The target is the bacterial enzyme 6-carboxy-5,6,7,8-tetrahydropterin synthase.

Target sequence: MQELIITKIFSFGAAHNLDSYHGKCENLHGHNYRLEVSVKGVPDNEGMVIDYKVLKEIINKTVIEKLDHKYLNEVLDFSPTSENLLIWMKEKLENKLNSENYKLYKLVLWETESNKASIYV

Starting minibinder: GRRFTPREFIRELTDFAVAMAEYYERNGKNPVSEILKDFADYLGMSYEEVERHFENFMRYYLERRR

Predicted starting complex, target first:
Amino acid sequence: MQELIITKIFSFGAAHNLDSYHGKCENLHGHNYRLEVSVKGVPDNEGMVIDYKVLKEIINKTVIEKLDHKYLNEVLDFSPTSENLLIWMKEKLENKLNSENYKLYKLVLWETESNKASIYV
Amino acid sequence: GRRFTPREFIRELTDFAVAMAEYYERNGKNPVSEILKDFADYLGMSYEEVERHFENFMRYYLERRR
């Protein structure tokens, strides 16, 4: 049986604060994040690893709606580095993208056009 | 001046920072004061008014978090 990897790309805009929450904010960073979500599996009876519409709905409701247009420090209880965001996303998505014929495989988060972080599941 | 709740203020500031992200990325570091000055110009408000709203948001945020 042939395994395939399906990737869908999402975008969201958010800001975060570097540094001192002790009453002083030294730097504010806005980013146009790009998120690549890769699912690995075997095609089902319809010839799909996962329906792209199903993947879109899961990612939008689980990740995008929580982060998009947000000041991340306010909505998350950890330092919102790209690395920590990826760990958080894996935790939120791993069980939602797990079926007999597919599983979440990889997440890639682009903070800028040239800076990315990745996590394998 | 324009009135903001803390949540409205940070949402508007966030949207501005995201819209300007490419510009600020070239500079590497973005002191909040420089962004607030640009945001004040964008809103047609004084820097002092915008700084006060930012300080009010930070007090609101820190009281709820830590």

Every structure and binding outcome here is a computed prediction, with no affinity measurement behind it.

The binder's Ile10, in its first helix, rests against the target's Tyr71. What does I10Y do? Predicted binding is much weaker, and the model finds no reliable placement for the binder. Tyrosine is probably too bulky for the space beside Tyr71. The starting design remains the current lead.

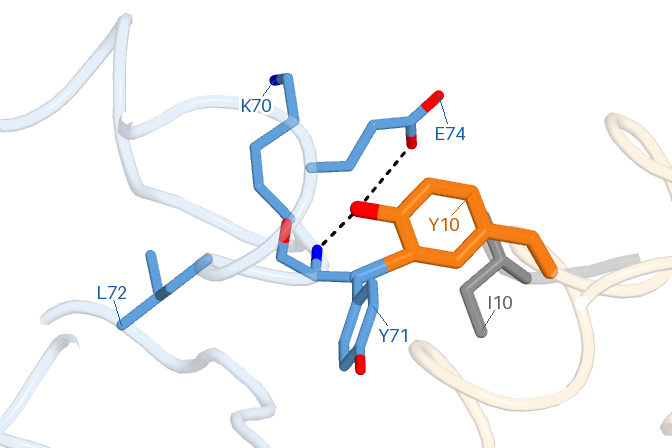
I10Y near the target's Tyr71 and Glu74, with the old side chain gray, the new one orange and target residues blue. The close-ups each come from a single predicted structure, whose polar contacts are dashed; the discussion ignores those that don't recur across predictions.

How does R11L+P31R+R65N fare, given that the binder's Arg11 grazes the target's His69, Pro31 brushes Glu26 and Asn27, and Arg65 hydrogen-bonds to the backbone of Asn73 and Leu76? The step is predicted to destabilize the complex greatly, leaving the binding arrangement uncertain. Asparagine may be too short to reach those backbone groups, but any of the mutations could be responsible.

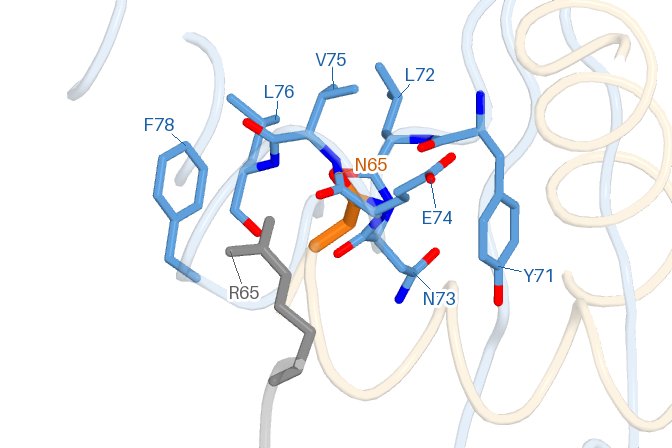
R65N, overlaid on the current lead's structure, near the target's Asn73 and Leu76.

In the binder's first helix, Val18 lies against the target's Gly13 and Ala14 and has a backbone hydrogen bond with Asn32. What follows from V18H+P31T+R66W, which also replaces the lightly touching Pro31 and the unengaged Arg66? The combination is predicted to be very damaging, and no dependable complex emerges. A histidine ring might crowd the target's strand, although its effect is not isolated.

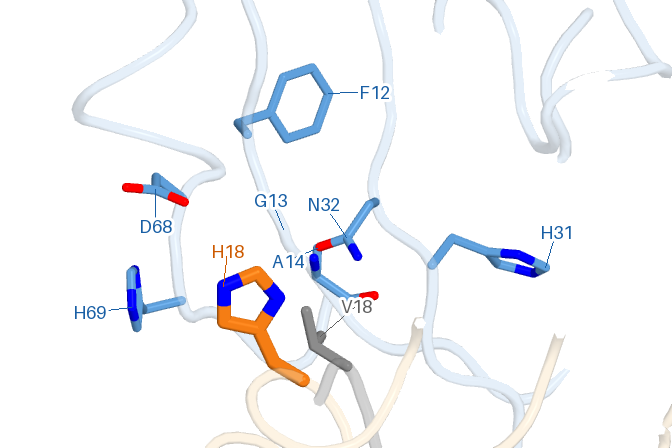
V18H near the target's Gly13, Ala14 and Asn32.

The binder's Ile35, in the second helix, touches the target's Leu28, while Phe57, in the third, meets Tyr71 and Glu74. What happens with I35Y+F57L+R66V, which again alters Arg66 at the tail? Predicted binding falls steeply, with no trustworthy fit. Enlarging one nonpolar contact while shrinking another may spoil the match between the surfaces.

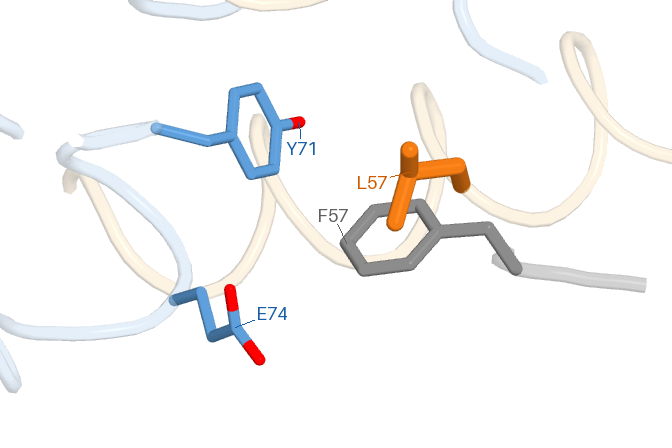
F57L, overlaid on the current lead's structure, beside the target's Tyr71 and Glu74.

What about R11K+L13I+A21T, all in the first helix? The binder's Arg11 skims the target's His69, Leu13 leans on Leu28, and Ala21 just reaches Gly30, His31 and Asn32. Predicted binding is weaker. Lys11 has no lasting contact, Ile13 still meets Leu28, and Thr21 packs against alanine's former neighbors and hydrogen-bonds to the Gly30 backbone. The binder's Arg7 gains a salt bridge to the target's Glu74, but Val18 loses its bond with Asn32 and Glu25 leaves the target's Thr112. The helix may shift, trading old contacts for new.

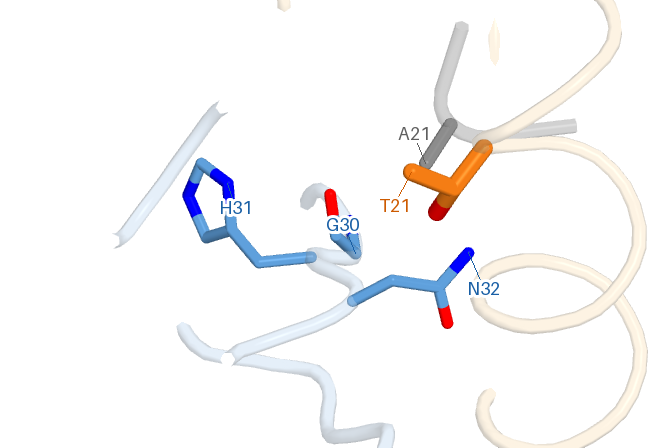
A21T beside the target's Gly30, His31 and Asn32.

The binder's Thr14 sits among the target's Ala14, Ala15, His69 and Lys70. What is the effect of T14V? It is predicted to stabilize the complex, and this design becomes the current lead. Val14 keeps those neighbors and adds the target's Tyr71, which the binder's Tyr61 now touches too. Valine has nearly threonine's shape, with a methyl in place of the hydroxyl, so it probably fills the site without the cost of burying a polar group.

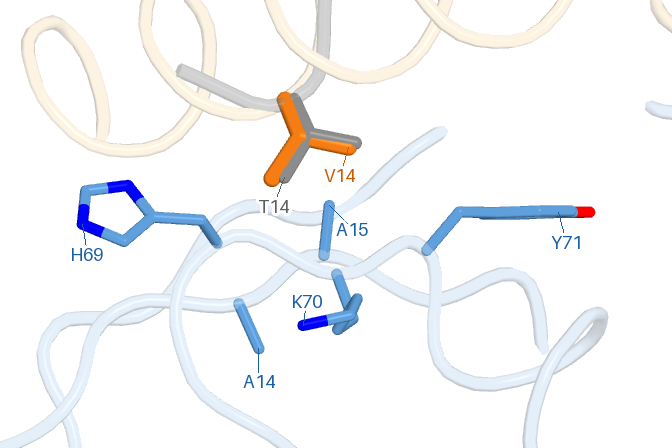
T14V among the target's Ala14, Ala15, His69, Lys70 and Tyr71.

In the loop after the first helix, the binder's Asn30 touches the target's His29 and forms a backbone-to-backbone hydrogen bond with Leu28. How does N30F turn out? On its own, it is predicted to be highly damaging, and the binder cannot be placed with confidence. The loop, as it stands, may struggle to accommodate the ring.

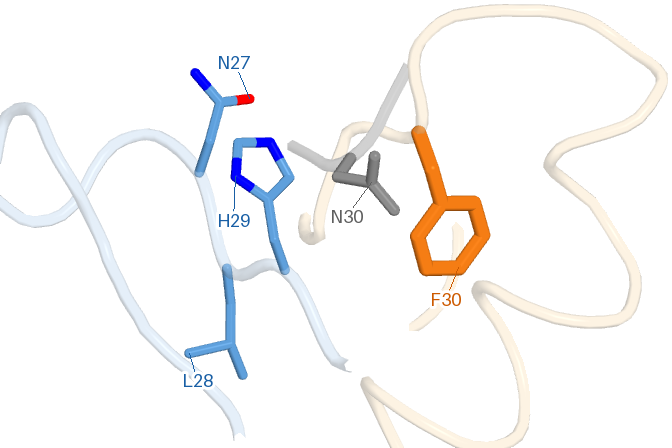
N30F, overlaid on the current lead's structure, near the target's Leu28 and His29.

The binder's Arg11 and Asp15 now both press on the target's His69, Asp15 with a hydrogen bond, and Phe57 lies against Tyr71 and Glu74. What does R11Q+D15N+F57L bring? The step is predicted to destabilize the complex. Gln11 bonds to the His69 backbone, but Asn15 only grazes that residue and Leu57 loses steady contact. Despite some new packing elsewhere, the binder's Asn30 and Tyr61 lose their bonds to the target's backbone. Several loosened anchors probably outweigh the gains.

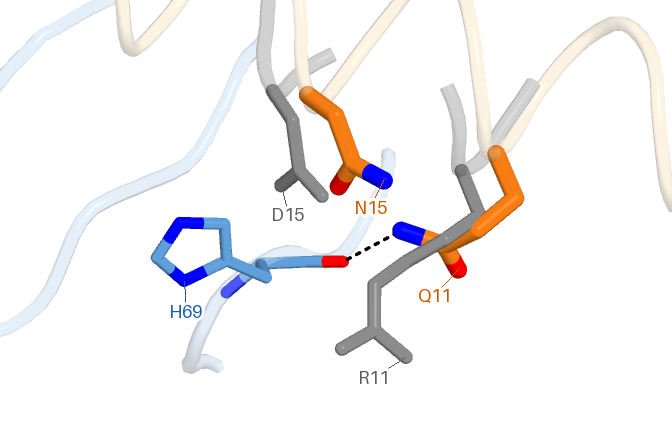
R11Q and D15N beside the target's His69.

What does P31A do to a binder loop residue that only brushes the target's Glu26 and Asn27? Predicted binding is far weaker, with no convincing arrangement of the two chains. Such light contacts do not explain the result. Position 31 may instead shape the loop, since the residues on either side both bond to the target's backbone.

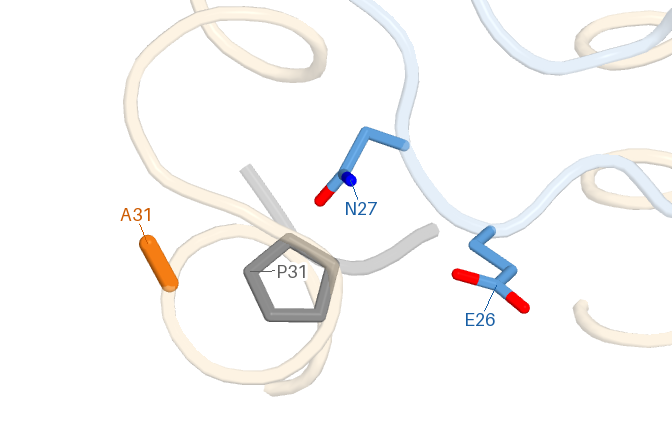
P31A, overlaid on the current lead's structure, near the target's Glu26 and Asn27.

How does D15K+P31D+A40V compare? It replaces the binder's Asp15, bonded to the target's His69, along with Pro31 at the interface's edge and Ala40, which has no steady partner. The set is predicted to be severely damaging. Lys15 scarcely reaches His69, and neither Asp31 nor Val40 holds a contact. The binder's Arg7 pairs with the target's Glu74, but Arg11 leaves His69 and Met58 leaves Cys25. Losing the grip on His69 and altering the loop could both contribute.

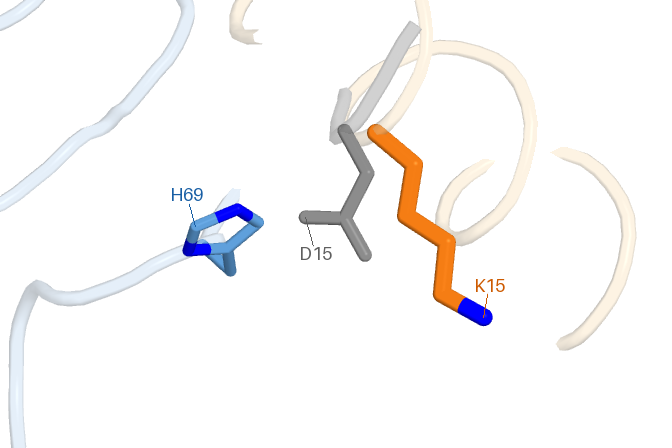
D15K beside the target's His69.

The binder's Leu13 touches the target's Leu28, and Glu22 sits near the similarly charged Glu113. Its Tyr61 packs against Tyr71, Asn73 and Glu74 and bonds to the Asn73 backbone. What comes of L13M+E22A+Y61F? Predicted binding drops sharply. Met13 reaches the target's Cys25 as well as Leu28, and Ala22 removes the charge pairing, but Phe61 loses both the hydrogen bond and Tyr71. The binder's Arg11 and Asp15 also lose interactions with His69. These losses seem to outweigh the relief and some new polar contacts, though no single mutation can be blamed.

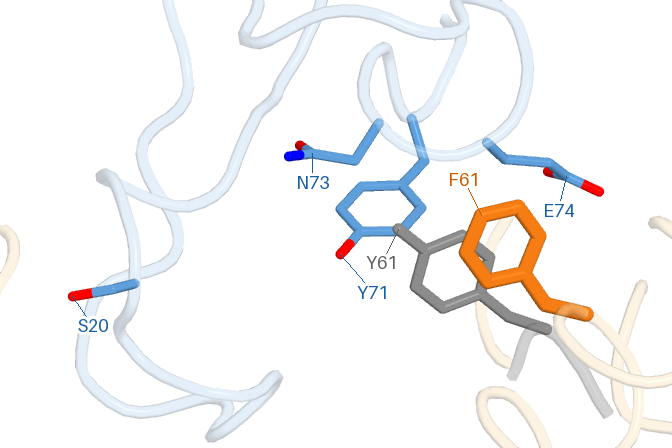
Y61F near the target's Tyr71, Asn73 and Glu74.

With the binder's Val14 surrounded by the target's Ala14, Ala15, His69, Lys70 and Tyr71, what does V14L do? It is predicted to destabilize the complex badly, and no reliable binding mode is found. Leucine is longer and branches farther from the backbone, so it probably overfills the site.

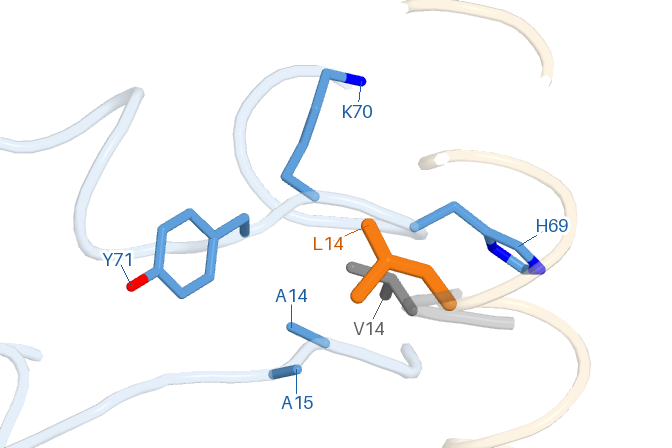
V14L among the target's Ala14, Ala15, His69, Lys70 and Tyr71.

And V14I, which keeps the branching of the binder's valine among those same target residues? Predicted binding is much weaker here too. Ile14 touches the same neighbors, so the contacts alone offer no explanation. Even one extra carbon may strain a snug fit.

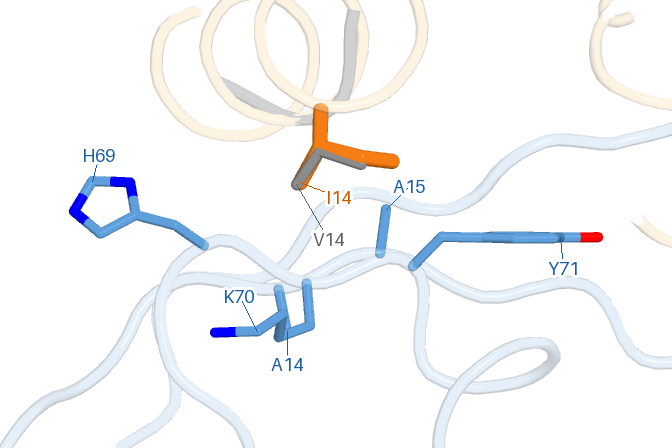
V14I among the target's Ala14, Ala15, His69, Lys70 and Tyr71.

What results from V14F+E22D+N30L, which changes that enclosed valine, the binder's Glu22 near the target's Glu113, and its Asn30 against Leu28 and His29? The step is predicted to be very damaging, leaving the binder's position unresolved. Phe14 is a likely cause, since smaller enlargements there are already costly, but the other mutations may contribute.

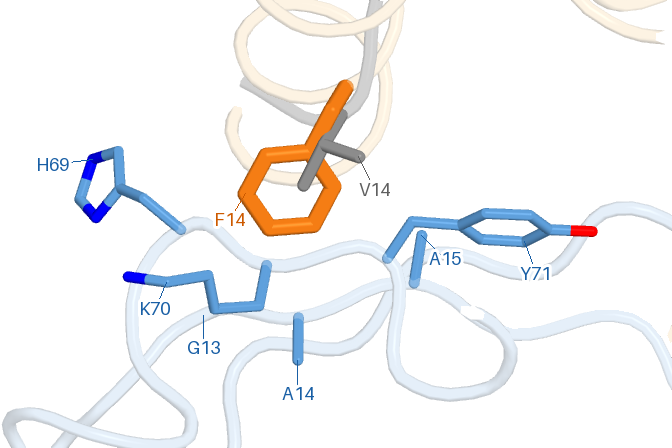
V14F near the target's Gly13, Ala14, Ala15, His69 and Tyr71.

The binder's Val18 lies on the target's strand at Gly13 and Ala14. How does V18W fare? Predicted binding is greatly weakened, and the model settles on no credible complex. The strand probably leaves too little room for a large ring, which also fits the earlier step containing histidine here.

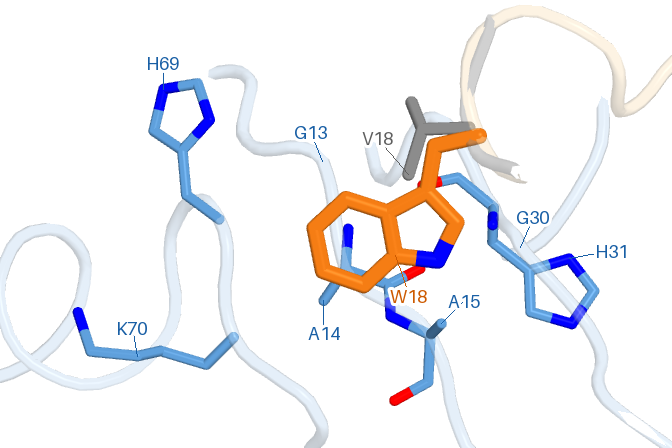
V18W, overlaid on the current lead's structure, near the target's Gly13, Ala14, Gly30 and His31.

What happens with A21S+N30F+P31G? The binder's Ala21 lightly touches the target's Gly30, His31 and Asn32, its Asn30 meets Leu28 and His29, and its Pro31 skims Glu26 and Asn27. The combination is predicted to be advantageous and becomes the current lead. Ser21 hydrogen-bonds to the target's Asn32, while Phe30 and Gly31 preserve their predecessors' contacts. The binder's Val18 gains the target's His31, and Val32 gains Cys25 and Asn27. Since N30F alone is predicted to be damaging, context matters: glycine may let the loop adjust to the ring, or serine may steady the helix on the target. Neither contribution is isolated.

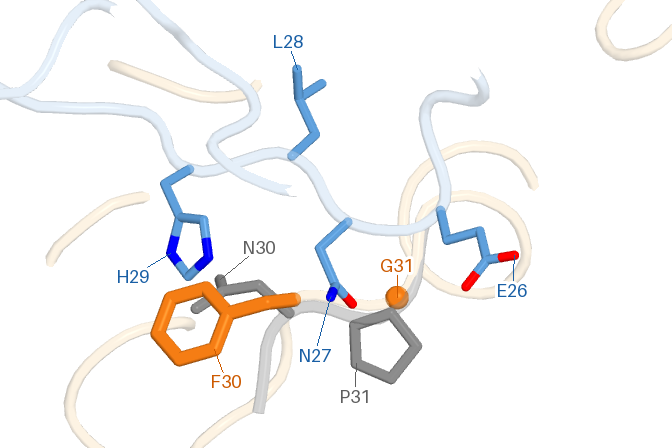
N30F and P31G beside the target's Glu26, Asn27, Leu28 and His29.

The best design overall carries T14V+A21S+N30F+P31G. Its interface is modelled with confidence, and its predicted binding is far stronger than the starting design's.

Final sequence: GRRFTPREFIRELVDFAVAMSEYYERNGKFGVSEILKDFADYLGMSYEEVERHFENFMRYYLERRR

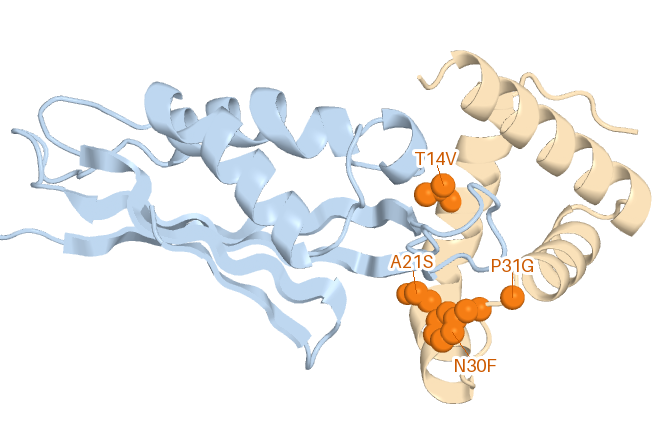
The final complex, with the target pale blue, the binder pale orange and the side chains that differ from the start as orange spheres.

For this target, the predictions favor closely fitting aliphatic side chains on the binder's first helix: Ile10 against the target's Tyr71, Val14 between the Ala14 strand and the His69 loop, and Val18 on that strand. Larger replacements at these positions are best avoided, even isoleucine at 14. The favored design also places Asp15 and Arg11 against the target's His69, and a small hydrogen-bonding serine at 21 beside Asn32.

Along the target's loop from Cys25 to His29, the predictions favor keeping the backbone hydrogen bonds of binder positions 30 and 32, supported by nonpolar Leu13, Ile35, Phe54 and Met58. Phe30 is favored only in company with Ser21 and Gly31, and lone changes at 30 or 31 look risky. On the third helix, the evidence comes from combined mutations, but it favors retaining the aromatic Phe57 and Tyr61 against the target's Tyr71 and Glu74, including the tyrosine's hydrogen bond to the Asn73 backbone.